The target is the DNA-binding transcriptional repressor MarR from Rhodobacterales: MKPEDATNEVYRFFTEVGIINQLISTQLEAFLPGRMTATQFGILGHLVRRPEGETPLQLSNAFQVPKTSMTHMLASLENHNLITLETNPKDKRSKIARSTPQGVEFLKACMERMSEALAPVLSELGPEPFNRSLPNLTLIRETLDKERN

The starting design is a 70-residue minibinder: MNLSLEQLLIMAGLLFFFSGGDEEMREFARALASGDIEEIEKAEEKFSENAPYYQELMESLKEKIKEEQQ

The site is mostly helical. Binder helix 1 lies along a largely nonpolar target surface that includes Leu28, Phe41, Met111, Met114 and Leu118, while helices 2 and 4 and nearby loops gather around target His46, Arg49 and Arg50. Every structure and binding effect here is computed, not measured. Each mutant alters the binder and is compared with the reference, the best design so far.

Problem: How does Ile10Pro/Leu15Met/Glu24Asp, in helices 1 and 2, compare with the start?

Solution: It ranks far worse. In the reference, Ile10 lies against target Ser115, Leu118, Ala119 and Leu122, Leu15 meets target Met111, and Glu24 forms salt bridges with target Arg49 and Arg50. The mutant cannot be placed reliably. Proline may disrupt helix 1, though its effect is not isolated.

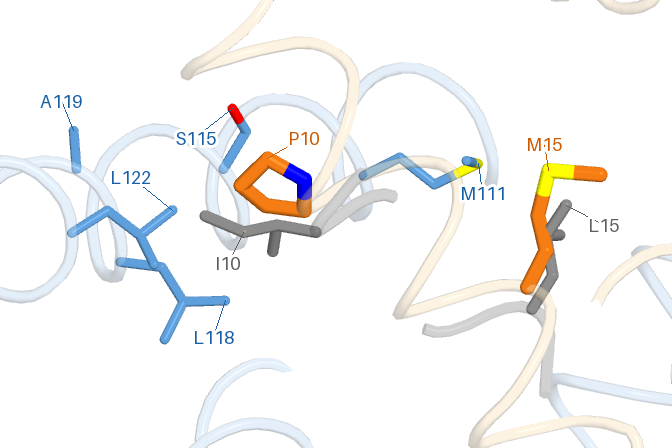
Ile10Pro/Leu15Met is shown with old side chains in gray, new ones in orange, and target residues, including Met111 and Leu118, in blue. Throughout, dashed lines are the polar contacts of just the one model drawn; the discussion ignores those that don't recur across predictions.

Problem: What does Phe18Gln/Ser19Glu/Met25Gly do in the same helices?

Solution: Predicted binding is greatly reduced, and no dependable complex emerges. The mutations remove Phe18's ring from among target Leu28, Ala38, Phe41 and Met114, put a charge where Ser19 grazes target Phe63, and strip away the Met25 side chain beside target Arg49. Lost nonpolar packing is a plausible cause.

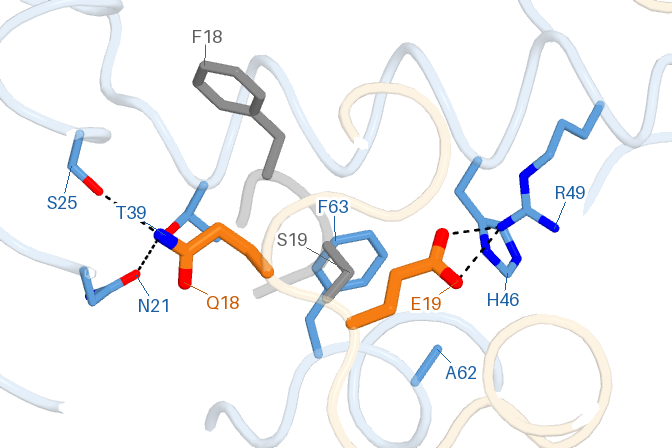
Phe18Gln/Ser19Glu is shown with target residues including His46, Arg49 and Phe63.

Problem: How does Phe17Ser/Glu24Lys/Arg30Val fare, again in helices 1 and 2?

Solution: It is predicted to be very harmful, leaving the binder's position uncertain. Valine removes a like charge near target Arg141. However, serine gives up the ring touching target Ser25 and Leu28, and lysine reverses the charge facing target Arg49 and Arg50, probably turning attraction into repulsion.

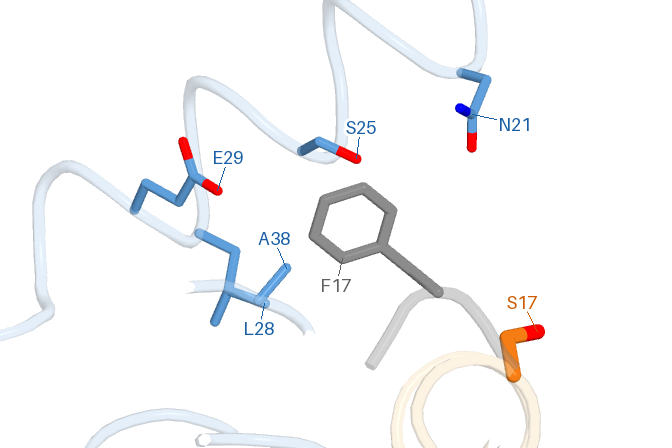
Phe17Ser is shown near target Asn21, Ser25 and Leu28.

Problem: What follows from the loop mutation Ser48Pro?

Solution: It ranks better and becomes the reference. Serine only brushes target Arg49 and Pro51, and proline makes no lasting contact, although binder Tyr53 now reaches target Val48. Proline restricts the backbone, so it may steady the loop leading toward helix 4.

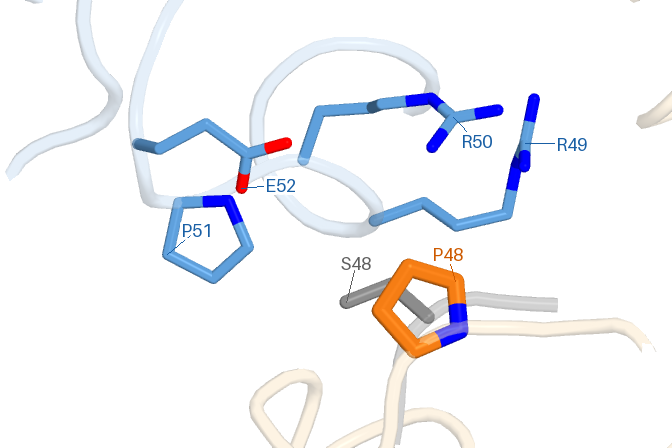
Ser48Pro is shown near target Arg49, Arg50 and Pro51.

Problem: With Pro48 in place, what does Ser19Ile/Phe47Gln/Ala51Ile do to helix 1 and that loop?

Solution: Predicted binding falls sharply. Beforehand, Ser19 and Phe47 lightly touch target Phe63 and Arg49, respectively, and Ala51 rests against that arginine. The larger isoleucines may crowd their surroundings, but there is no trustworthy mutant complex to confirm it.

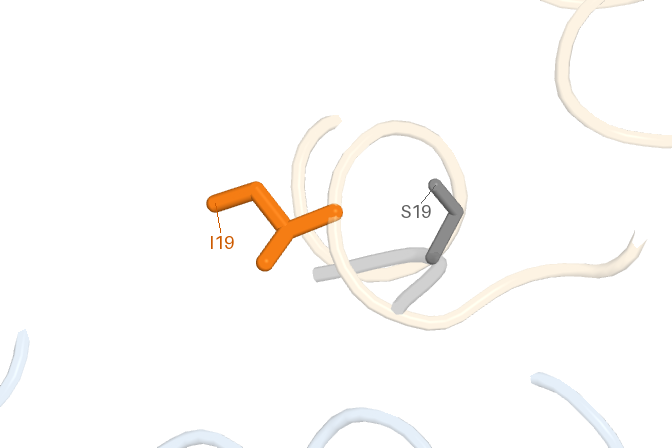
Ser19Ile is shown with the mutant laid onto the reference pose.

Problem: Does Phe28Met, in helix 2, change the ranking?

Solution: It ranks far worse, with no convincing placement. Phe28 has no stable target contact in this reference, so direct contacts do not explain the result. Its ring may support the binder's own fold.

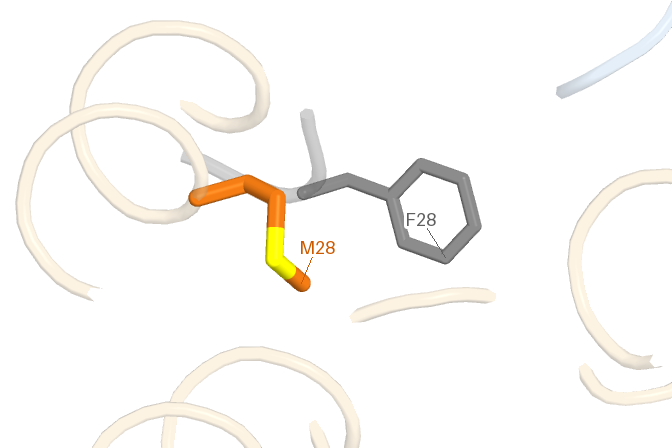
Phe28Met is shown with no target residue close enough to draw.

Problem: What is the effect of Met25Ile in helix 2?

Solution: It is predicted to be strongly harmful. Both side chains touch target Arg49, but binder Leu14 and Phe17 lose target Leu28, and Phe17 trades target Ser25 for Asn21. A new salt bridge from binder Arg26 to target Asp145 does not compensate. Isoleucine, branched near the backbone, may alter how the helices sit.

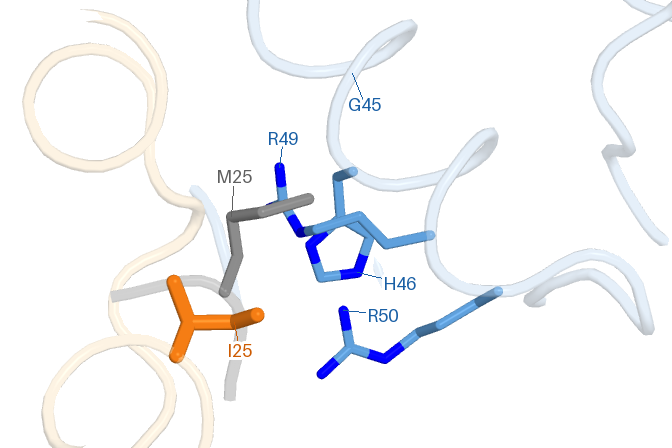
Met25Ile is shown near target His46 and Arg49.

Problem: Where does Glu6Pro/Phe18Leu/Tyr54Glu, in helices 1 and 4, rank?

Solution: It ranks far below the reference, and its binding mode is unresolved. Proline replaces a helical residue touching target Ala119, and leucine offers less bulk beside target Phe41 and Met114. Glutamate replaces a tyrosine that hydrogen-bonds to the backbone of target Gly45 and lies against Val48 and Arg49. Any of these could contribute.

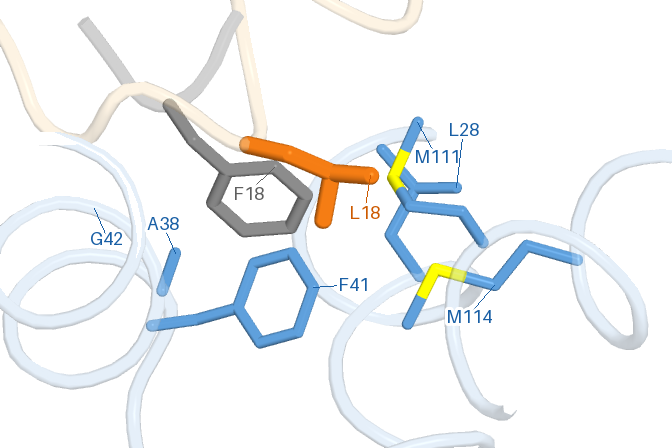
Phe18Leu is shown among target Leu28, Ala38, Phe41 and Met114.

Problem: What happens with Met11Ile/Ser19Ala/Ala51Gly, in helix 1 and the loop before helix 4?

Solution: Predicted binding is greatly improved, and all three mutations join the reference. Ile11 keeps methionine's contacts with target Met111 and Ser115 and adds Glu112, while Ala19, like serine, skims target Phe63. Gly51 exchanges alanine's packing against target Arg49 for a hydrogen bond between their backbones, and binder Asn50 now touches that arginine too. Glycine's flexibility may permit this approach, and alanine may stabilize helix 1, but the credit cannot be divided.

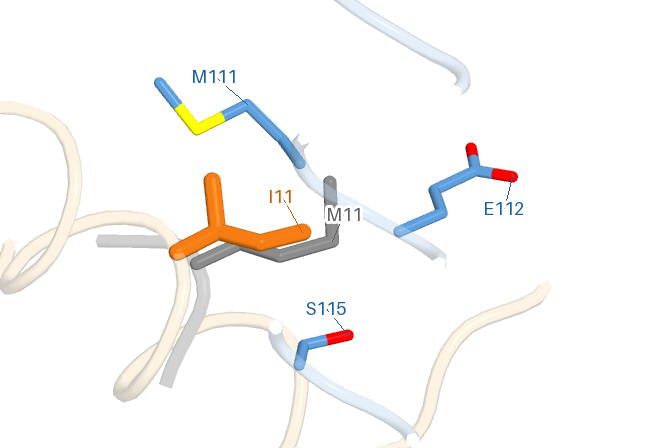
Met11Ile is shown near target Met111, Glu112 and Ser115.

Problem: How does Met25Ile behave in this new reference?

Solution: It ranks worse. Ile25 keeps target Arg49 and adds His46, and binder Phe18 picks up target Leu28. However, binder Phe28, which touches target Arg49 in this reference, loses that contact. Flexible methionine seems to fit better in both backgrounds.

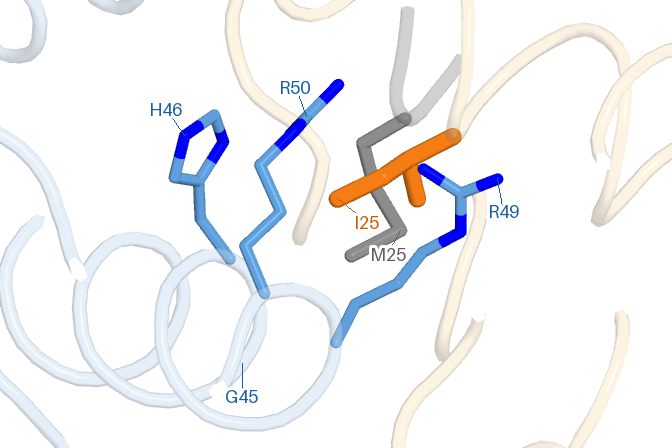
Met25Ile is shown with target Gly45, His46, Arg49 and Arg50.

Problem: What comes of Gln7Ala/Leu15Phe/Phe18Trp, all in helix 1?

Solution: It is predicted to be very harmful. The binder shifts: position 7 loses target Ser115, position 15 moves from target Met111 to Leu28, and Ile10 leaves target Ser115 and Leu118. Trp18 holds none of phenylalanine's contacts, suggesting that the enlarged side chains do not fit the original arrangement.

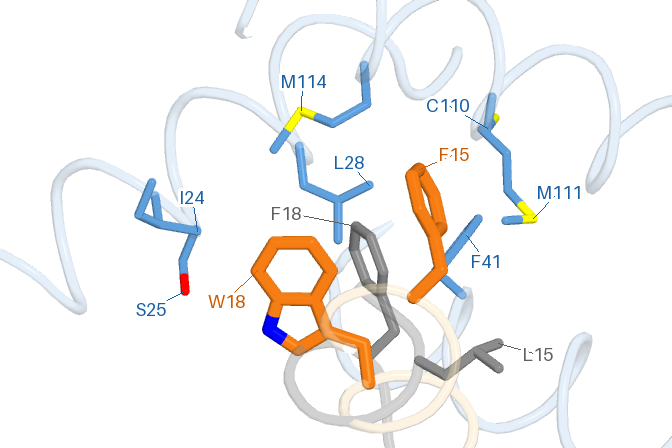
Leu15Phe/Phe18Trp is shown near target Leu28, Phe41, Met111 and Met114.

Problem: How does Phe28Met fare in the present reference?

Solution: Predicted binding is much reduced. Methionine only grazes target Arg49, where the ring rests against it. Binder Leu14 moves from target Leu28 to Leu118, and Phe17 from target Ser25 and Leu28 to Asn21 and Ile24. This again suggests a structural role for the ring.

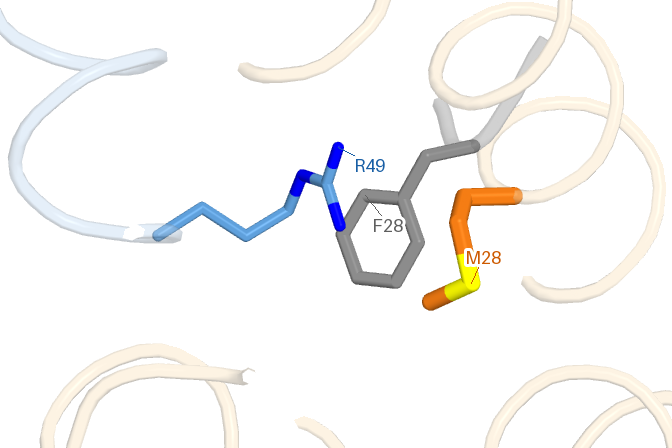
Phe28Met is shown beside target Arg49.

Problem: What does Gln7Glu/Arg26Lys/Leu32Ile do in helices 1 and 2?

Solution: It ranks far worse. Where Gln7 touches target Ser115, Glu7 makes a backbone hydrogen bond to it and meets target Ala119. Binder positions 26 and 32 have no persistent target contact before or after. The contacts do not explain this loss.

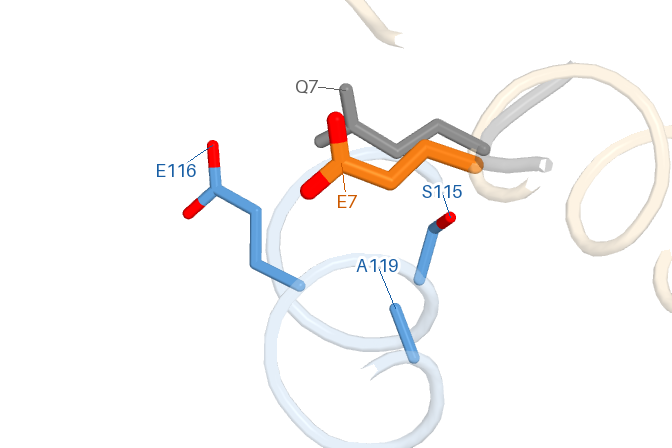
Gln7Glu is shown near target Ser115, Glu116 and Ala119.

Problem: What is the effect of Tyr53Glu in helix 4?

Solution: It is predicted to be highly harmful, and the binder cannot be positioned with confidence. Tyr53 lies against target Val48, Leu107 and Lys108. Glutamate could in principle pair with that lysine, but this patch appears to need the ring's broad nonpolar surface.

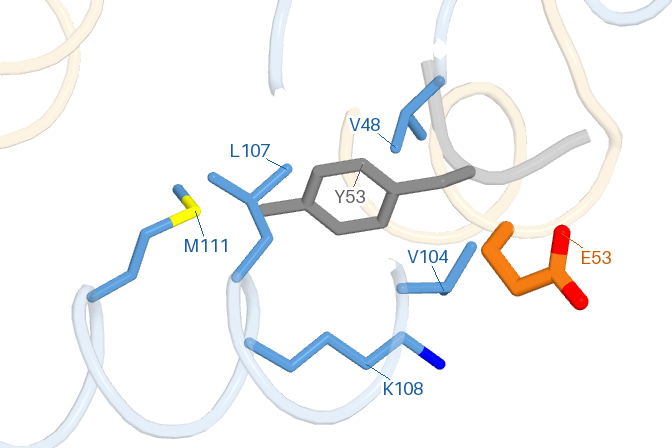
Tyr53Glu is shown near target Val48, Leu107 and Lys108.

Problem: How does Phe17Glu/Arg30Gln/Tyr53Met compare, across helices 1, 2 and 4?

Solution: Predicted binding drops steeply, with no reliable placement. Glutamine removes the like charge near target Arg141, but the rings facing target Leu28 and Leu107 are both gone. Their loss probably outweighs any electrostatic relief.

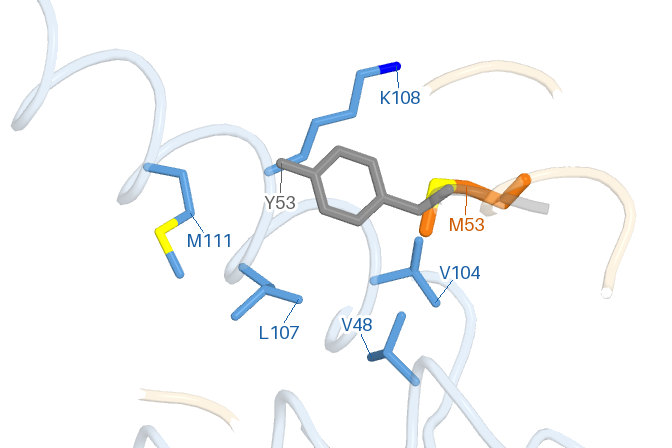
Tyr53Met is shown laid onto the reference pose, near target Val48, Leu107 and Lys108.

Problem: Where does Phe17His/Phe18Met/Phe28Val, in helices 1 and 2, rank?

Solution: It ranks far worse and yields no well-defined complex. In the reference, Phe17 meets target Ser25 and Leu28, Phe18 sits among target Leu32, Ala38, Phe41 and Met114, and Phe28 touches target Arg49. Smaller or more polar replacements probably fill these spaces poorly.

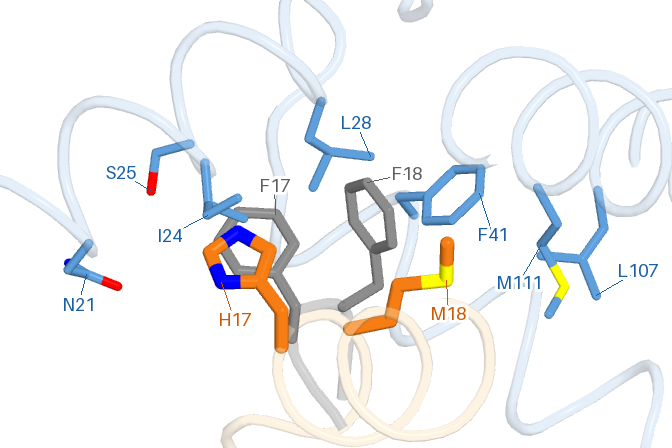
Phe17His/Phe18Met is shown near target Ser25, Leu28 and Phe41.

The best design overall, Met11Ile/Ser19Ala/Ser48Pro/Ala51Gly, ranks far better than the start and has a confidently predicted interface: MNLSLEQLLIIAGLLFFFAGGDEEMREFARALASGDIEEIEKAEEKFPENGPYYQELMESLKEKIKEEQQ

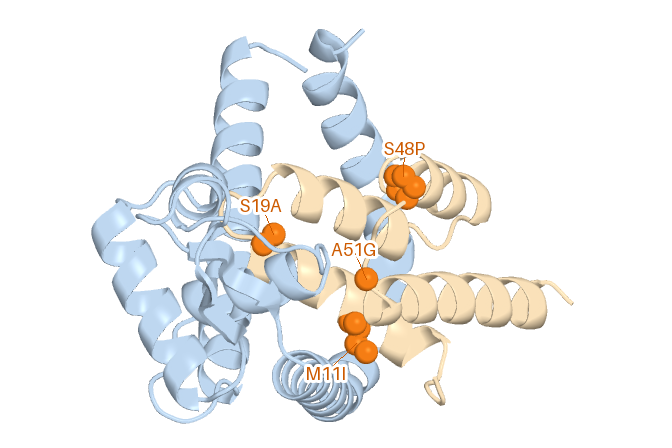
The final complex shows the target in pale blue, the binder in pale orange, and side chains that differ from the start as orange spheres.

The predictions favor a binder whose helix 1 presents a nonpolar face: aliphatic side chains at 10, 11, 14 and 15 along the target helix from Met111 to Leu122, and phenylalanines at 17 and 18 toward target Leu28 and Phe41. Around target Arg49, they favor a binder with acidic Asp22 and Glu24, flexible Met25, aromatic Phe28, and a loop carrying Pro48 and Gly51, the glycine tested only alongside Ile11 and Ala19. Binder Tyr53 and Tyr54 complete the interface with aromatic packing and a hydrogen bond to the target backbone.

Single mutations argue against isoleucine at binder position 25, methionine at 28 and glutamate at 53. Combined mutations warn, less specifically, against proline in helix 1, a positive charge at 24, bulky residues at 19 and 51, and replacing Phe17 or Phe18.